The target was GTP-dependent dephospho-CoA kinase from Archaea: MQLKQGERLRLPEELREELSRPTGTIYSDVKEIPVRENIISVGDETTNSLIDMGIRPILSIFDLRSRRMKFSDILLYKFPWRIIVKNAPGYITYDLFKSVRYALDNGIPAIQVIGEEDLASLVCIHHASMGVTIIYGIPNMGLALVKVDKDLKERTEIILGKMVIEDGA

Starting nanobody, numbered sequentially along the chain: QVQLAESGGGLVQPGGSLRLSCSASGGFSRFYSLGWYRQAPGKQRELVASISSGSSGKTNYADSVKGRFTISRDNVEKRVYLEMNNLKPEDTAVYYCNAGGLFVQYWGQGTQVTVSS

Predicted starting complex, target first:
Amino acid sequence: MQLKQGERLRLPEELREELSRPTGTIYSDVKEIPVRENIISVGDETTNSLIDMGIRPILSIFDLRSRRMKFSDILLYKFPWRIIVKNAPGYITYDLFKSVRYALDNGIPAIQVIGEEDLASLVCIHHASMGVTIIYGIPNMGLALVKVDKDLKERTEIILGKMVIEDGA
Amino acid sequence: QVQLAESGGGLVQPGGSLRLSCSASGGFSRFYSLGWYRQAPGKQRELVASISSGSSGKTNYADSVKGRFTISRDNVEKRVYLEMNNLKPEDTAVYYCNAGGLFVQYWGQGTQVTVSS
Repeated sequence: MQLKQGERLRLPEELREELSRPTGTIYSDVKEIPVRENIISVGDETTNSLIDMGIRPILSIFDLRSRRMKFSDILLYKFPWRIIVKNAPGYITYDLFKSVRYALDNGIPAIQVIGEEDLASLVCIHHASMGVTIIYGIPNMGLALVKVDKDLKERTEIILGKMVIEDGA
Repeated sequence: QVQLAESGGGLVQPGGSLRLSCSASGGFSRFYSLGWYRQAPGKQRELVASISSGSSGKTNYADSVKGRFTISRDNVEKRVYLEMNNLKPEDTAVYYCNAGGLFVQYWGQGTQVTVSS
């Protein structure tokens, strides 16, 4: 998959059903999750919940647009060293795509997204090593755990290949 | 705990109407798909209607309900609705709200709809 600077991937509506086809597991209590390491967290509330348990993700991706203002303040305090990227809803921009690779390769602990980070989990699955766990959540809906394995990487490559390349990142 | 809340079920006569409603406390903007499923006694849970959470709002319906049921969403009230008209005894089931996240699905607890004389 070759995304060039100034380009972005748009999620076509017909892929939304495939994205929701379940392979992950939902936990309502963060204390019950079965992993403590090799975690990428996506989302403000998810990241705060893991940190409150003393778990430090290898990468955290958040947009600081939580409806609970206190999470934004805590994340700014806990992650002063972070990459900042723009990413509109329904897109994966070149900057987001490259920033996830760069952060993982260089041990940068956080990416702040101006816009929406919802599709960042696909980028994380694309770049992450086998066995990494992606943890994300929708506010008040618990934590979703998706383990990066061969099947998920293959499925993610198919999904990314069906996204529409556009100019205008 | 995962919290989708359904309301609007009940007992109705054949030919009658009901409106089901589903809410999520944070709204539905973070989901990829929204829908209603139903499960009658002794049967598998089946899709009734779905609506895309994206800007297009594309809908899909089971053949057995086309023309009688309408799914819609209200982003201001943060609700998903199922308008059920011309109800038949075979529509009797527990109806579940469903919201699809990335590689996971969230379910409500269900609301009973009974169509009987």

All structures and effects described here were computed, not measured by experiment.

In round 1, variant Ser33Ile+Phe103Leu was annotated as strongly affinity-lowering in the prediction. In the parent (the best design so far), CDR1 Ser33 hydrogen-bonded to target Ser20. CDR3 Phe103 made backbone hydrogen bonds with target Leu19, Thr23 and Gly24 and lay in a largely hydrophobic pocket including Leu122, Ile125 and Val146. The variant could not be placed reliably, so its contacts were unknown.

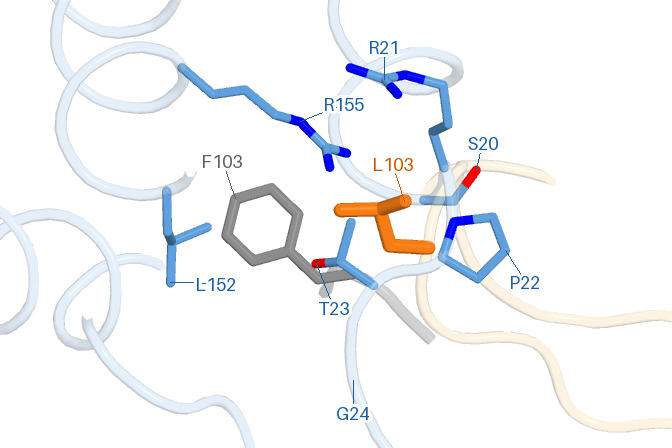
Phe103Leu overlaid on the parent's pose near target Thr23, Gly24 and Leu152, with the old side chain gray, the new one orange and target residues blue. Here and below, any dashes link polar atoms that lie close in one sampled model; the discussion ignores those that don't recur across predictions.

Round 2, Tyr32Val+Gln105Asn — predicted call: much worse. CDR1 Tyr32 had rested against target Leu11, Arg16, Leu19 and Leu119, while CDR3 Gln105 hydrogen-bonded to the target's Ser20 backbone. No dependable pose emerged, and the shorter side chains may have fallen short of these partners.

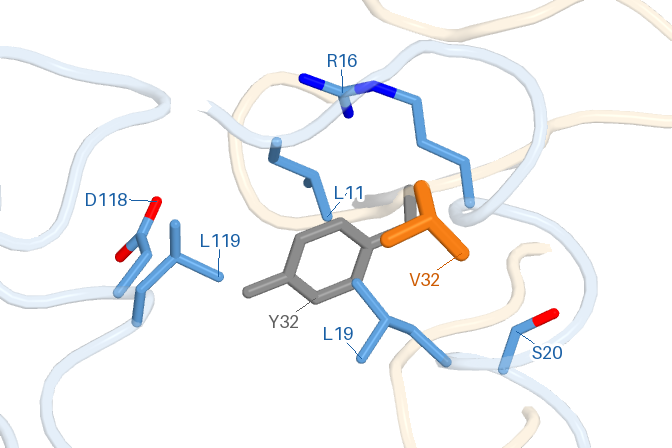
Tyr32Val overlaid on the parent's pose near target Leu11, Arg16 and Leu19.

In round 3, modeling suggested that Phe103Tyr+Val104His, versus the parent, greatly loosened binding. CDR3 Val104 had nestled against target Gly24, Ile26 and Ala144. The variant's placement was uncertain, but both replacements brought polar groups to mostly nonpolar surfaces, where burying them is likely costly.

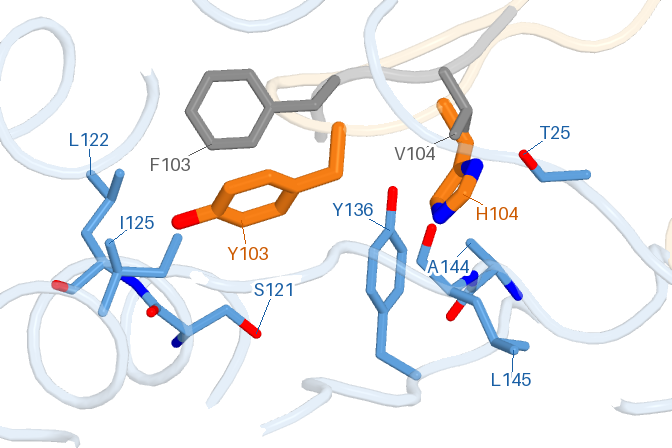
Phe103Tyr+Val104His overlaid on the parent's pose near target Leu122, Ile125 and Ala144.

Round 4's Ser56Pro+Leu102Tyr was predicted to be strongly affinity-lowering and had no trustworthy pose. CDR2 Ser56 had hydrogen-bonded to target Glu13, and CDR3 Leu102 had sat among target Leu19, Leu122 and Tyr136. Proline cannot donate a hydrogen bond, and tyrosine may have been too bulky.

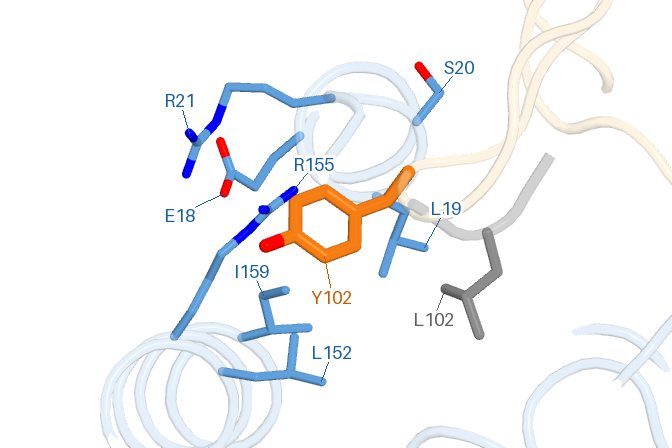
Leu102Tyr overlaid on the parent's pose near target Leu19, Arg21 and Leu152.

Round 5, Phe103Gly+Tyr106Trp — computed call: much worse. Glycine removed the binder's pocket-filling side chain, while tryptophan enlarged a CDR3 ring that had lain on target Ile26, Ile138 and Met141. Either might explain why the model found no convincing arrangement.

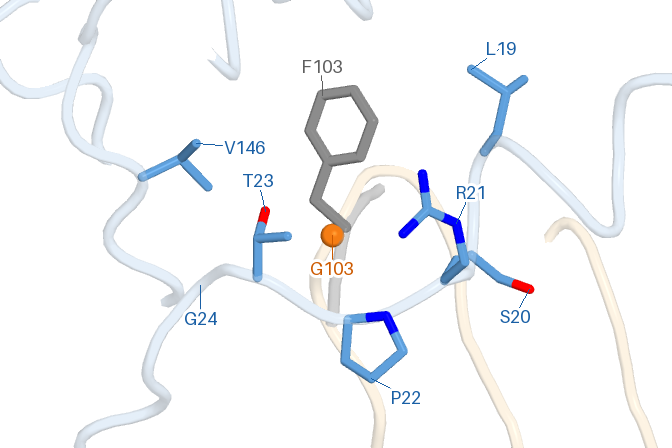
Phe103Gly overlaid on the parent's pose near target Leu19, Gly24 and Val146.

For round 6, the model suggested that Gly101Ser+Val104Phe loosened binding greatly. CDR3 Gly101 had only grazed target Leu19, Ser20, Tyr136 and Ile138. The new contacts were unresolved, though phenylalanine may have crowded the patch around target Gly24 and Ala144 that valine fitted.

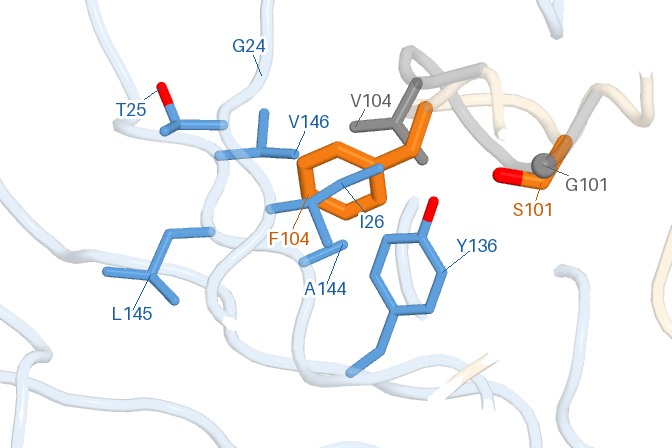
Gly101Ser+Val104Phe overlaid on the parent's pose near target Gly24, Ile26 and Tyr136.

In round 7, Ser52Ala+Val104Ala was annotated as strongly lowering predicted affinity, and its pose was unreliable. CDR2 lost a hydroxyl that had bonded to target Glu13, and CDR3 lost nonpolar bulk beside target Ile26. The two costs could not be separated.

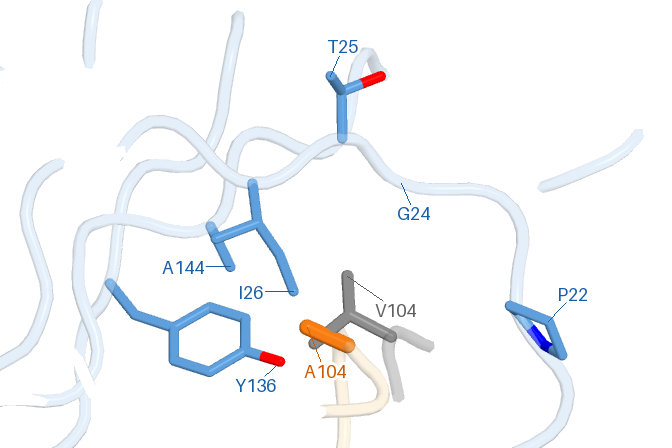
Val104Ala overlaid on the parent's pose near target Gly24, Ile26 and Ala144.

Round 8, Tyr32Met+Gly101Arg — predicted call: worse. A flexible chain replaced the binder ring beside target Arg16 and Leu19, and a long, charged one took the glycine's place near target Ile138. Without a credible pose, the cause remained unclear.

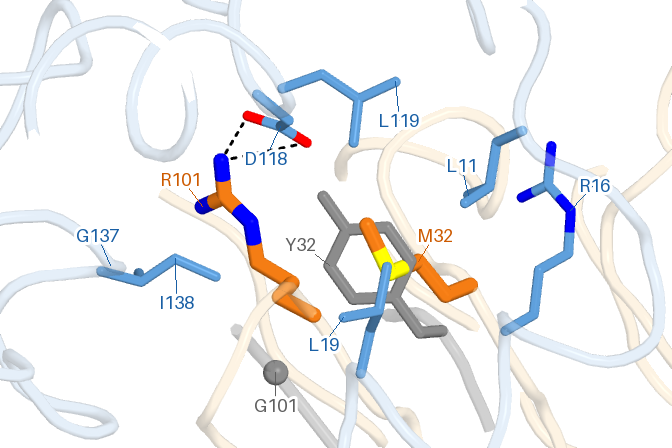
Tyr32Met+Gly101Arg with target Arg16, Leu19, Asp118 and Ile138.

In round 9, the modeled complex suggested that Ser53Asn+Leu102Ile left binding about unchanged, so the parent stayed. CDR2 Asn53 bonded to target Arg16, as serine had, now through its backbone. Binder Ile102 kept its contacts with target Leu19 and Tyr136, including the backbone hydrogen bond to the latter, and traded Leu122 for Leu119 and Ser121. A similarly sized aliphatic residue was apparently tolerated.

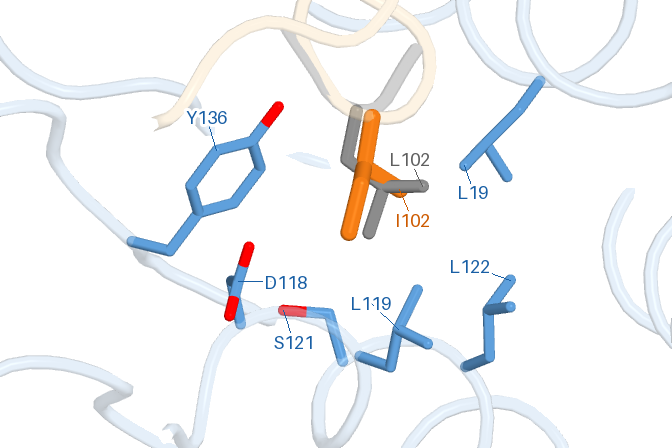
Leu102Ile with target Leu19, Leu119, Ser121 and Tyr136.

Round 10's Tyr32Ser+Gly54Pro was predicted to be strongly affinity-lowering and could not be positioned with confidence. Serine probably could not cover the target leucines that binder Tyr32 had touched. Proline may also have strained CDR2, where Gly54 had just brushed target Glu13 and Arg16.

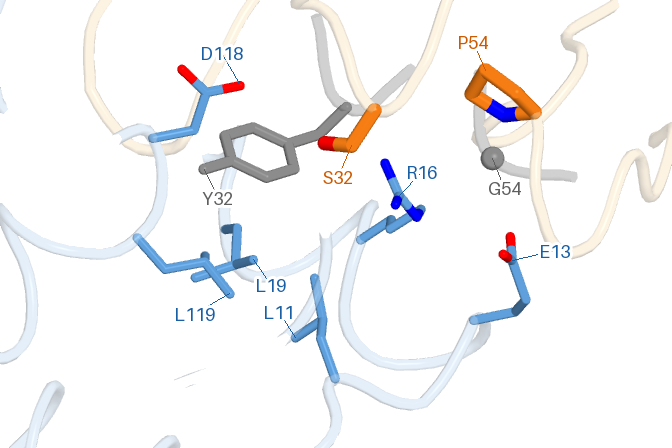
Tyr32Ser+Gly54Pro overlaid on the parent's pose near target Glu13, Arg16 and Leu19.

Round 11, Gly26Asp+Gly101Trp — computed call: much worse. Both binder glycines had made only glancing contact, CDR1 Gly26 with target Arg67 and Asn140, and Gly101 near target Tyr136 and Ile138. Those contacts did not explain the loss, and the variant gave no usable pose.

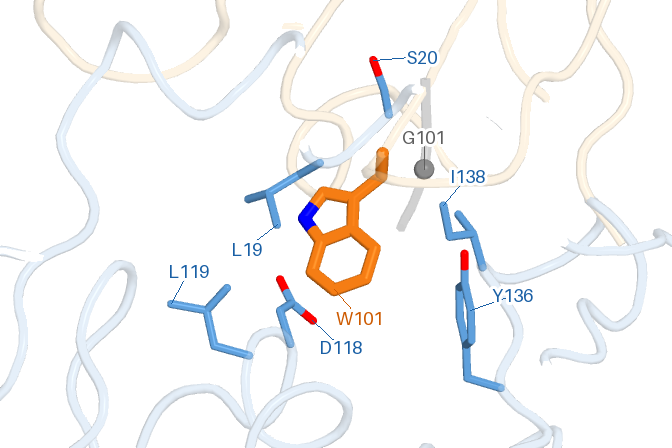
Gly101Trp overlaid on the parent's pose near target Asp118, Tyr136 and Ile138.

In round 12, the modeled complex suggested that Gly101Tyr+Phe103Leu tightened binding, and it became the parent. Where glycine had offered almost nothing, binder Tyr101 hydrogen-bonded to target Asp118 and lay against Tyr136, Gly137 and Ile138. Binder Leu103 kept the backbone hydrogen bonds but, of phenylalanine's pocket contacts, retained only target Val146. Tyrosine's combination of ring and hydroxyl plausibly outweighed that loss, though neither replacement was tested alone.

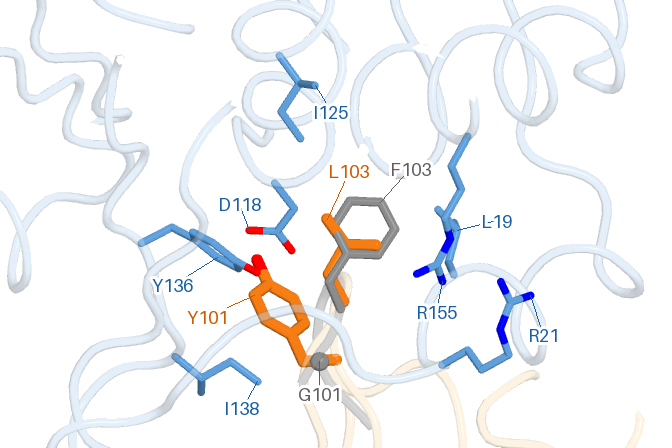
Gly101Tyr+Phe103Leu with target Leu19, Asp118, Ile125 and Tyr136.

In round 13, Tyr101Arg+Tyr106Phe was annotated as strongly affinity-lowering in the prediction. Binder Arg101 formed a salt bridge with target Asp118 and a hydrogen bond to the Gly137 backbone, while binder Phe106 stayed on target Ile26 and Met141 and added Ile138. However, binder Arg30 lost target Ile138, and binder Leu102 no longer packed against Tyr136. Arginine may have disturbed its neighbors, but the missing hydroxyl at binder position 106 could also have mattered.

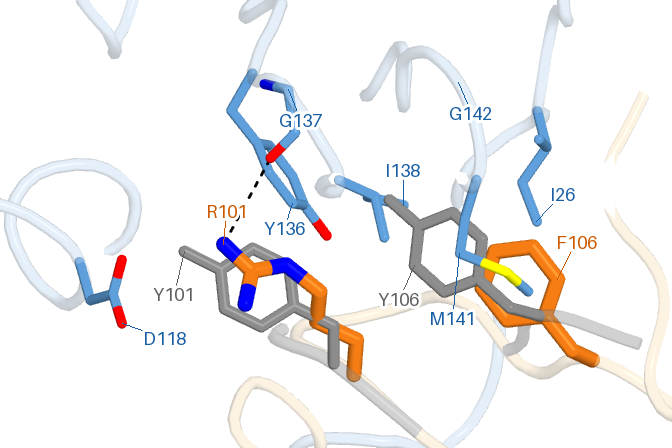
Tyr101Arg+Tyr106Phe with target Ile26, Asp118, Gly137 and Met141.

Round 14, Gly26Asn+Arg30Gly — predicted call: worse. Binder Asn26 gained a hydrogen bond to the target's Asn140 backbone, but removing CDR1 Arg30 gave up a salt bridge with target Asp118 and contact with Ile138. Binder Tyr101 also lost its hold on Asp118, suggesting that the arginine helped organize this acidic site.

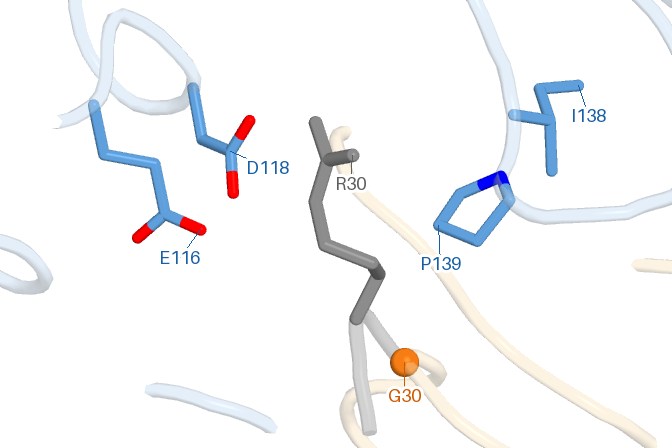
Arg30Gly with target Glu116, Asp118, Ile138 and Pro139.

For round 15, modeling suggested that Phe28Ile+Ser33Ile tightened binding, and both replacements were carried forward. CDR1 position 28 had no consistent target contact before or after. Binder Ile33 exchanged the hydrogen bond to target Ser20 for packing against Glu17, and framework Ala24 came against target Met141. The gain may have come from this packing or from a reshaped CDR1. Ser33Ile and Phe103Leu had scored poorly together in round 1, so their effect evidently depended on the surrounding binder residues.

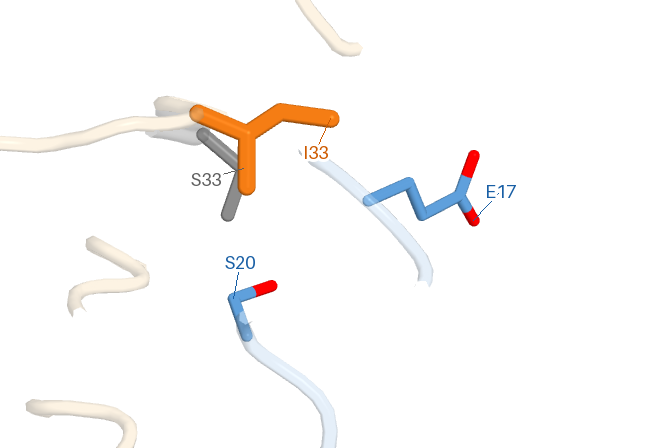
Ser33Ile with target Glu17 and Ser20.

Round 16's Gly54Glu+Val104Thr was predicted to be strongly affinity-lowering, with no well-defined pose. Glutamate put a negative charge near target Glu13, and threonine, although shaped like valine, brought a hydroxyl to the nonpolar patch at target Ile26 and Ala144. Either could have been unfavorable.

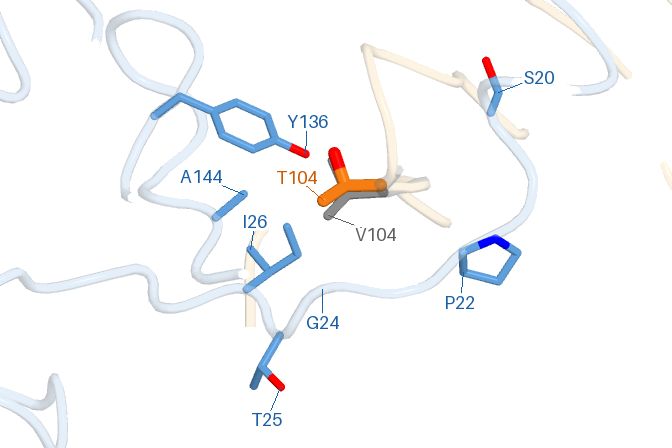
Val104Thr with target Gly24, Ile26 and Ala144.

Round 17, Gly57Lys+Val104Gln — computed call: much worse. CDR2 Lys57 lost the backbone hydrogen bond that glycine had made to target Glu13. Binder Gln104 kept valine's contacts and added target Tyr136, but neighboring Leu103 lost its backbone bond with target Gly24 and its contact with Val146. The longer, polar side chain may have displaced CDR3.

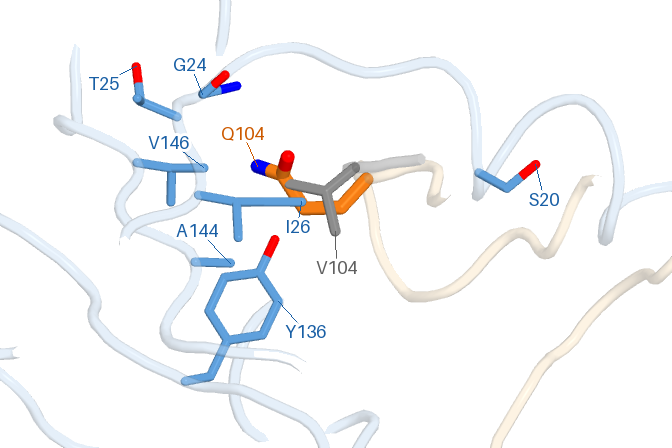
Val104Gln with target Gly24, Ile26, Tyr136 and Val146.

In round 18, the modeled complex suggested that Tyr101Arg+Leu103Phe greatly loosened binding. Binder Phe103 refilled the target pocket around Leu122 and Ile125, and Arg101 again paired with target Asp118. Yet binder Arg30 lost target Ile138, and binder Tyr106 lost its hydrogen bond to the Met141 backbone. Together with round 13, this pointed to tyrosine suiting position 101 better than arginine, despite the salt bridge.

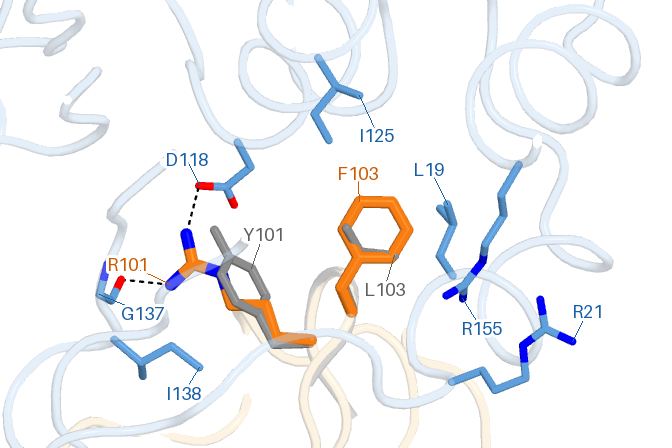
Tyr101Arg+Leu103Phe with target Asp118, Ile125, Ile138 and Arg155.

The best design came from round 15 and carried Phe28Ile+Ser33Ile+Gly101Tyr+Phe103Leu. Its predicted binding was far better than the starting nanobody's, with moderate confidence in the modeled interface.

Final sequence: QVQLAESGGGLVQPGGSLRLSCSASGGISRFYILGWYRQAPGKQRELVASISSGSSGKTNYADSVKGRFTISRDNVEKRVYLEMNNLKPEDTAVYYCNAGYLLVQYWGQGTQVTVSS

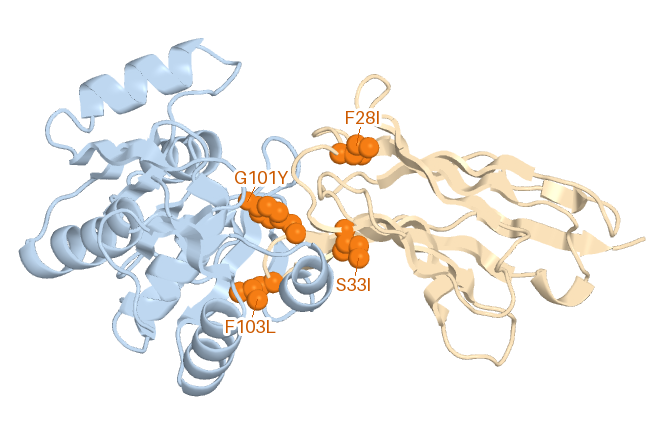
The final complex, with the target pale blue, the binder pale orange and side chains that differ from the start as orange spheres.

Overall, the predictions favored an interface carried by CDR3. That meant tyrosine at binder position 101 to bridge target Asp118 and the Tyr136–Ile138 stretch, leucine or isoleucine at 102, and a hydrophobic residue at 103 with its backbone bonded to target Leu19, Thr23 and Gly24. Leucine sufficed at 103 alongside Tyr101. Binder Val104 and Tyr106 covered target Ile26, and Gln105 bonded to the target's Ser20 backbone. In CDR1, the models favored Arg30 facing target Asp118, Tyr32 against target Arg16 and Leu19, and, in the later background, the Ile28 and Ile33 pair. In CDR2, they favored keeping the serines and glycines around target Glu13 and Arg16, although asparagine was tolerated at 53.

The predictions argued against arginine at binder position 101, losing Arg30 or Tyr32, prolines in CDR2, and any of the larger, smaller or more polar substitutes tried for Val104. Because replacements always came in pairs, these single-position preferences remained inferences.